# Mutating an antibody Fv against a BACON domain-containing protein

The target is a BACON domain-containing protein from Hymenobacteraceae: MRKILPLLALVTFVLFSACEDDPEEHQVRYEFTSDKADQYRMDYAITSNSESTETVNGTTWSKTVSIPDEEGVGNPTIAAVTVYPPATWVNTPTSAKIKLTIYVDGAVATSRDATLTGSDFNLGIRELASF

The starting Fv, with heavy chain (HC) and light chain (LC) each numbered sequentially: VH: EVQLVESGGGLVKPGGSLRLSCAASGFTFSKAYMNWVRQAPGKGLEWVGRIKTKADGAPTDYAAPVKGRFTISRDDSKNTLYLQMNSLKSEDTAVYYCTTHRKLRKKKTRIAYWGQGTLVTVSS VL: QSVLTQPPSVSGAPGQRVTISCTGSSSKNVSYLYWYWYQQLPGTAPKLIIYGDDKRPSGVPDRFSASKSGPSASLAITGLQAEDEADYYCQSWLYNGNLYLVFGTGTKVTVL

Nobody has measured binding here, so every structure and outcome below comes from a prediction model.

## Around target N75 and P76, and the first LC loop

The first design combines HC K107->Q, HC R110->E and LC L99->I. HC K107 has no stable contact, while HC R110 hydrogen-bonds to the backbone of target G74 and N75 and, like LC L99, rests against target N75 and P76. As for these mutations, the binder is predicted to end up binding about as well as before, so the starting Fv remains the current lead. HC E110 keeps only target P76, while LC I99 also reaches target I78, so losses and gains may cancel.

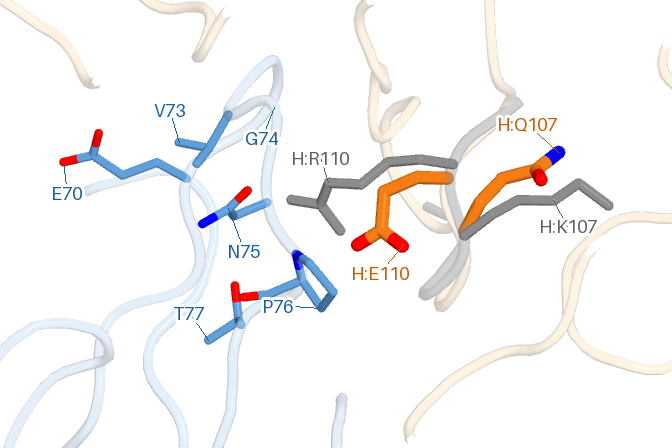
HC R110->E and HC K107->Q with target E70 and V73 through T77, showing old side chains in gray, new ones in orange and target residues in blue. Each close-up shows one of several predicted models, with close polar atoms joined by dashes; a bond that most other predictions lack is treated as absent in the text.

Next come HC R50->T and LC K28->Y. HC R50 grazes target N75. LC K28 forms a salt bridge with target D120, touches I125 and hydrogen-bonds to the backbone of T115 and R126. The variant shows essentially unchanged predicted binding and is not kept. HC T50 makes no lasting contact and LC Y28 only brushes the surface, which suggests that the lysine's bonds are dispensable.

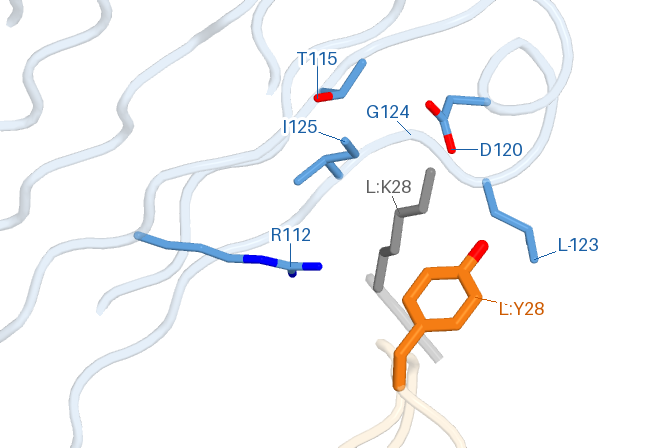
LC K28->Y with target R112, T115, D120 and L123 through I125.

LC L99->R alone replaces the leucine lying against target N75 and P76. In this variant, the modelled interaction is greatly weakened, and the leucine stays. No reliable pose emerges, so there are no new contacts to inspect. Since isoleucine is tolerated in the first design, the site probably suits a compact hydrophobic group better than a long, charged one.

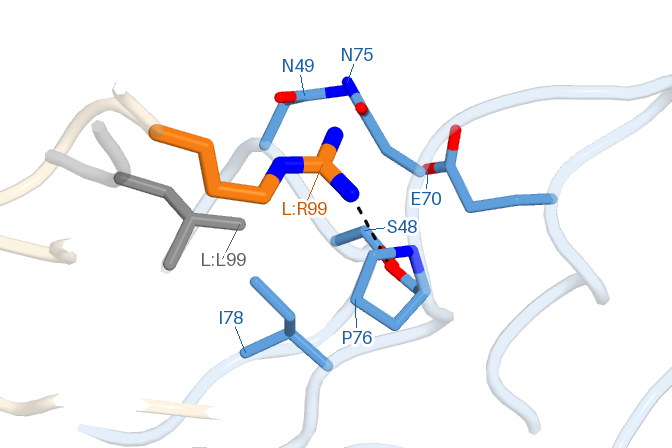
LC L99->R with target S48, N49, N75, P76 and I78.

The next design carries HC Y33->N, HC R102->P and LC S31->F. HC Y33 leans on target V73 and N75, HC R102 has no regular partner, and LC S31 touches target L128. The predicted effect on affinity is beneficial, and this becomes the current lead. HC N33 hydrogen-bonds to target N75, HC P102 meets target G72, and LC F31 spreads across target R126, E127 and L128, although LC K28 loses its hydrogen bonds to the backbone. The ring plausibly buries more surface than serine can, but any of the three mutations could be responsible.

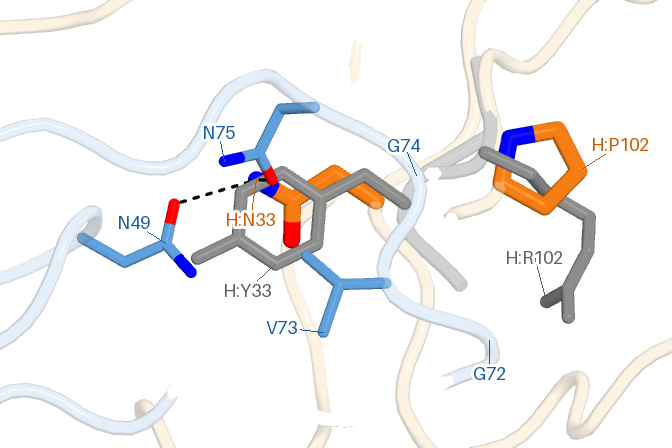
HC Y33->N and HC R102->P with target N49 and G72 through N75, the old binder laid onto the new pose.

## The target strand around R126 and L128

LC K28->L is paired with LC Y95->L. LC K28 still has its salt bridge to target D120, while LC Y95 hydrogen-bonds to target E51 and nestles against I78, A80, R126 and L128. With this pair, the binder ends up binding far worse in the model, so both are dropped. The complex cannot be placed with confidence. Because an earlier design tolerates losing LC K28, I suspect the tyrosine, whose reach and hydroxyl leucine cannot supply.

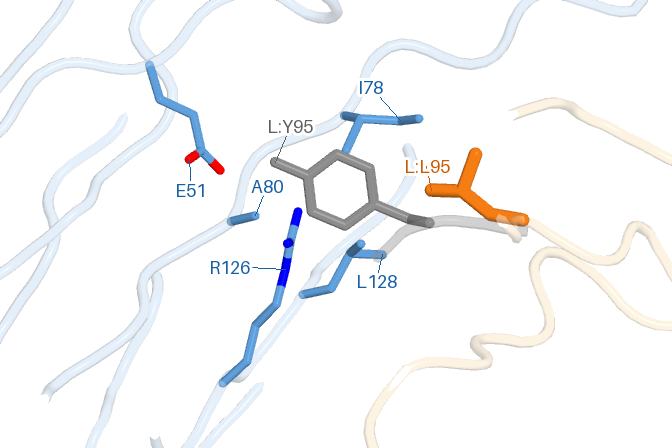
LC Y95->L with target E51, I78, A80, R126 and L128.

HC T28->N changes a residue with no stable contact, and alongside it LC F31->W enlarges the ring on target R126, E127 and L128. The variant shows sharply reduced predicted binding and is discarded. HC N28 remains unengaged and LC W31 covers the same residues, but LC N29 loses its backbone hydrogen bond to target R126, and LC Y95 its bond to target E51. The bulkier indole may push those neighbors out of position.

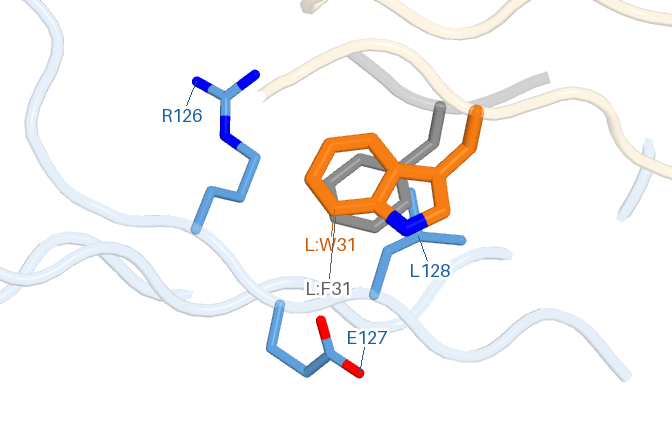
LC F31->W with target R126, E127 and L128.

## The third HC loop

Another design combines HC L104->E, HC R110->W and the reversion LC F31->S. HC L104 skims target E71, HC R110 now forms a salt bridge with target D69 and a hydrogen bond with T77, and LC F31 covers target R126 through L128. Here the computed interaction is weakened, and the current lead stands. HC E104 has no steady partner, HC W110 lies against target N75 and P76, and LC S31 reaches only target L128. Losing the phenyl ring, the salt bridge or both could explain it.

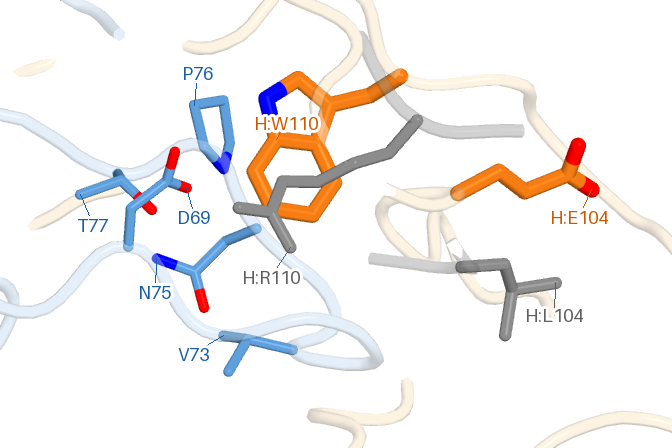
HC R110->W and HC L104->E with target D69, V73 and N75 through T77.

HC K107->E and HC A112->S both alter residues without stable target contacts. The expected effect on affinity is favorable, and both join the current lead. Neither new side chain engages the target, but HC K52 now touches target N49, and HC K103 reaches target E70 and E71. An indirect change in loop shape is possible, though direct contacts do not explain the gain.

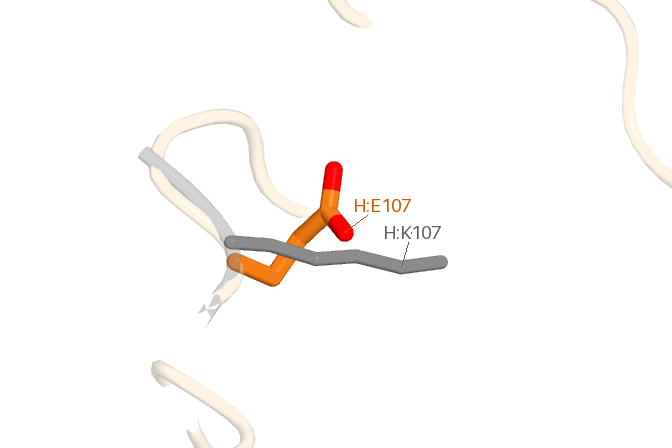
HC K107->E, with no target residue close enough to draw.

## The LC loops and HC position 102

Next are HC P102->H and LC N29->E. HC P102 sits against target G72, while LC N29 hydrogen-bonds to the backbone of target L123, G124 and R126. As for this pair, the binder is predicted to end up binding far worse, and neither is kept. HC H102 still meets target G72, but LC E29 merely touches target L123, with its hydrogen bonds gone. That is the likelier cause, since an asparagine amide can donate to backbone carbonyls and a carboxylate cannot.

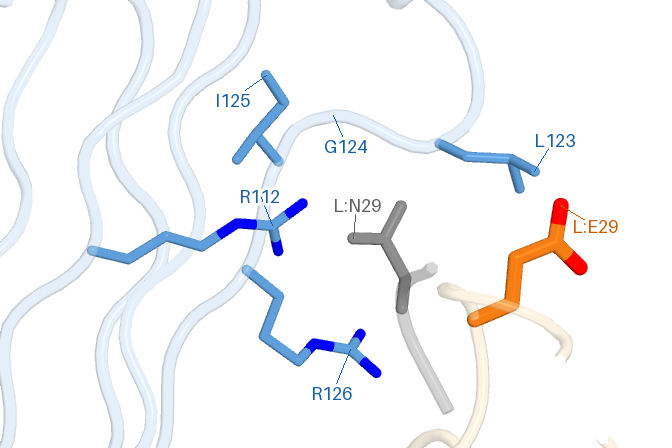
LC N29->E with target R112 and L123 through R126.

LC Y34->F removes the hydroxyl from a ring resting on target P76 and S130. The variant shows about the same predicted binding, so the tyrosine stays. LC F34 keeps the same contacts, suggesting that the hydroxyl adds little here.

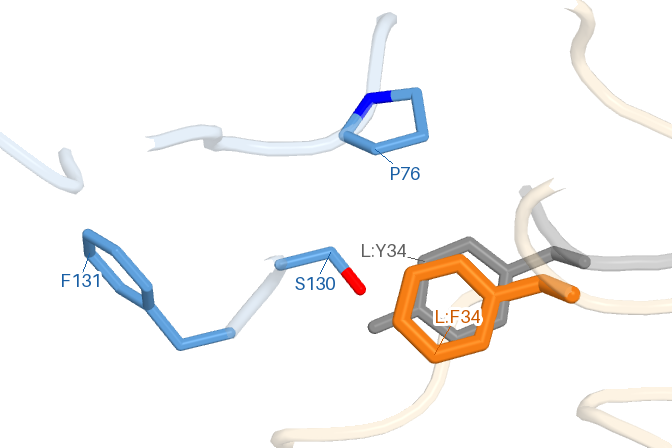
LC Y34->F with target P76, S130 and F131.

HC P102->A trims the proline beside target G72, and LC Y95->H replaces the tyrosine spanning target E51, I78, A80, R126 and L128. In this variant, the modelled interaction is weakened, and both are left behind. The pose shifts, with HC A102 just grazing target V73 and LC H95 holding only target L128. Histidine, like leucine, is probably too short to fill the patch and reach target E51, although neither design isolates this position.

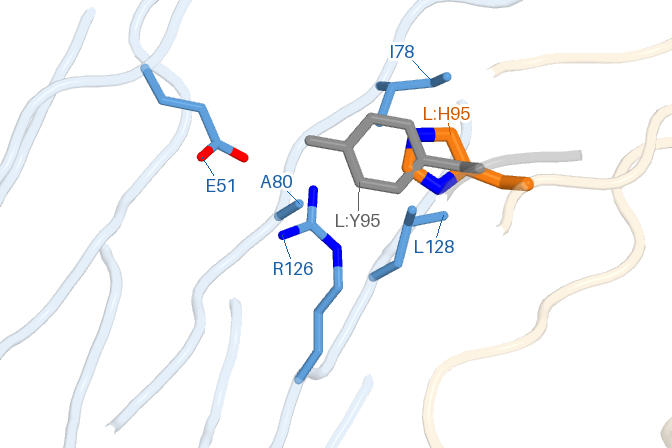
LC Y95->H with target E51, I78, A80, R126 and L128.

## The target loop around G72 and the edge near L123

HC K103->E reverses the charge of a lysine that forms salt bridges with target D22 and D69, lies along D69 through E71, and makes backbone hydrogen bonds with G72 and V73. The predicted effect on affinity is beneficial, making this the current lead. HC E103 touches only target G72, and the pose shifts. HC N33 gains a backbone hydrogen bond with target V73 and HC K52 bonds to target S48, while the salt bridges from HC K31 to target E70 and HC R110 to target D69 disappear. My reading is that releasing the lysine from the acidic stretch lets the HC settle into a better fit.

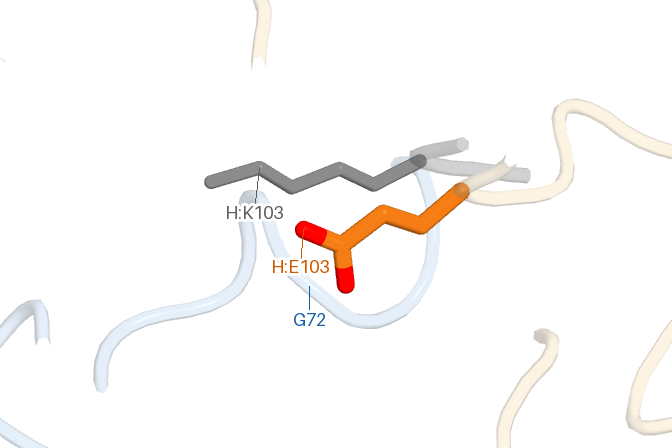
HC K103->E with target G72, the old binder laid onto the new pose.

HC T53->S, HC R110->Y and LC K28->N come together. HC T53 contacts target V73, HC R110 now pairs with target E71, and LC K28 sits near the similarly charged target R112. With these mutations, the binder ends up with worse predicted binding, and none is retained. LC N28 gains hydrogen bonds to target R112 and R126, but HC S53 only brushes target E71 and G72, and HC Y110 finds no stable partner. The HC losses seem to outweigh any relief of charge repulsion.

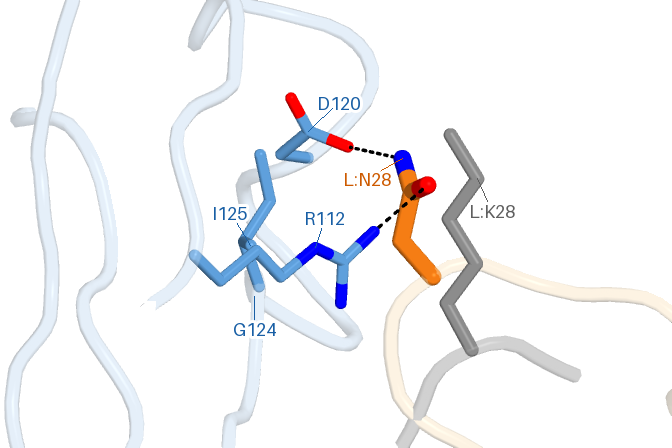
LC K28->N with target R112, D120, G124 and I125.

HC K31->W and LC N96->D change residues in glancing contact, the former with target G72 and V73, the latter with target R126. The variant shows reduced binding in the model and is set aside. HC W31 bonds to target V73 only through its backbone, and LC D96 forms no salt bridge with target R126. Meanwhile LC L99 loses hold of target S48, and HC D56 approaches the similarly charged target E70, so the cost may be indirect.

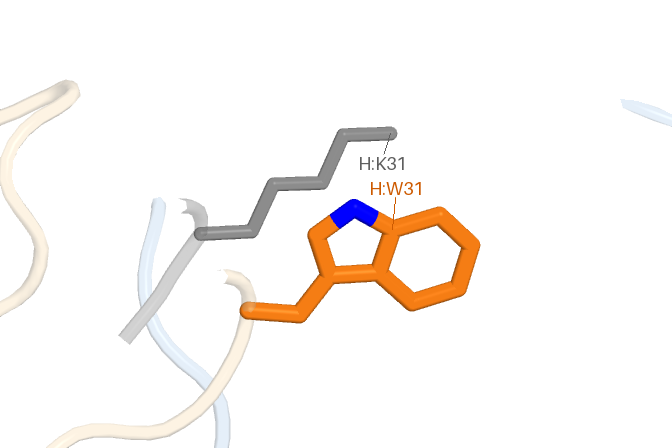
HC K31->W, with no target residue close enough to draw.

LC N29->D swaps amide for acid at a residue that hydrogen-bonds to the backbone of target L123 and, through its own backbone, to target R126. In this variant, the predicted interaction is greatly weakened, and the asparagine stays. LC D29 still touches target L123 and keeps the bond to R126, but loses the bond to L123. A new salt bridge from HC R105 to target D69 does not compensate. With size nearly unchanged, the missing donor and added charge are the likely problem, consistent with the glutamate design.

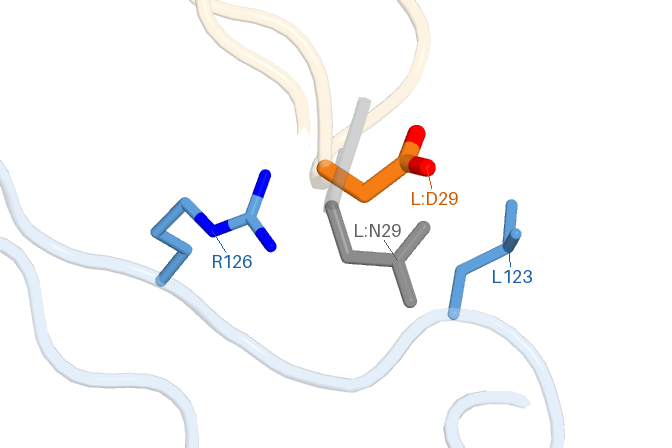
LC N29->D with target L123 and R126.

## What this target wants from a binder

The best design overall carries HC Y33->N, R102->P, K103->E, K107->E and A112->S, plus LC S31->F. It is predicted to bind far better than the start, with a confidently modelled interface.

Its sequence: VH: EVQLVESGGGLVKPGGSLRLSCAASGFTFSKANMNWVRQAPGKGLEWVGRIKTKADGAPTDYAAPVKGRFTISRDDSKNTLYLQMNSLKSEDTAVYYCTTHPELRKEKTRISYWGQGTLVTVSS VL: QSVLTQPPSVSGAPGQRVTISCTGSSSKNVFYLYWYWYQQLPGTAPKLIIYGDDKRPSGVPDRFSASKSGPSASLAITGLQAEDEADYYCQSWLYNGNLYLVFGTGTKVTVL

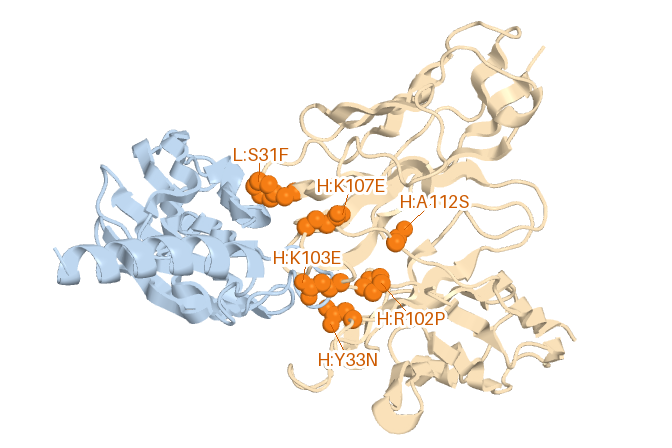
The whole final complex, with the target pale blue, the binder pale orange and side chains that differ from the start as orange spheres.

Along target L123 through L128, the predictions favor a neutral hydrogen-bond donor at LC N29 and, on evidence from combined mutations, a phenyl ring at LC F31 and a tyrosine at LC Y95 that reaches target E51. Around target P76 they favor hydrophobic cover from LC L33, Y34, W93 and L99, with the hydroxyl of LC Y34 optional.

On the HC side, the favored pose holds target V73 and N75 with HC N33, supported by HC T53, while HC K52 and R110 pair with target E70 and E71. Even beside that acidic loop, glutamate is favored over lysine at HC position 103, so salt bridges alone are a poor guide.

The predictions argue most clearly against an acid at LC position 29 and arginine at LC position 99. They also suggest avoiding tryptophan at LC position 31 and shorter substitutes for LC Y95.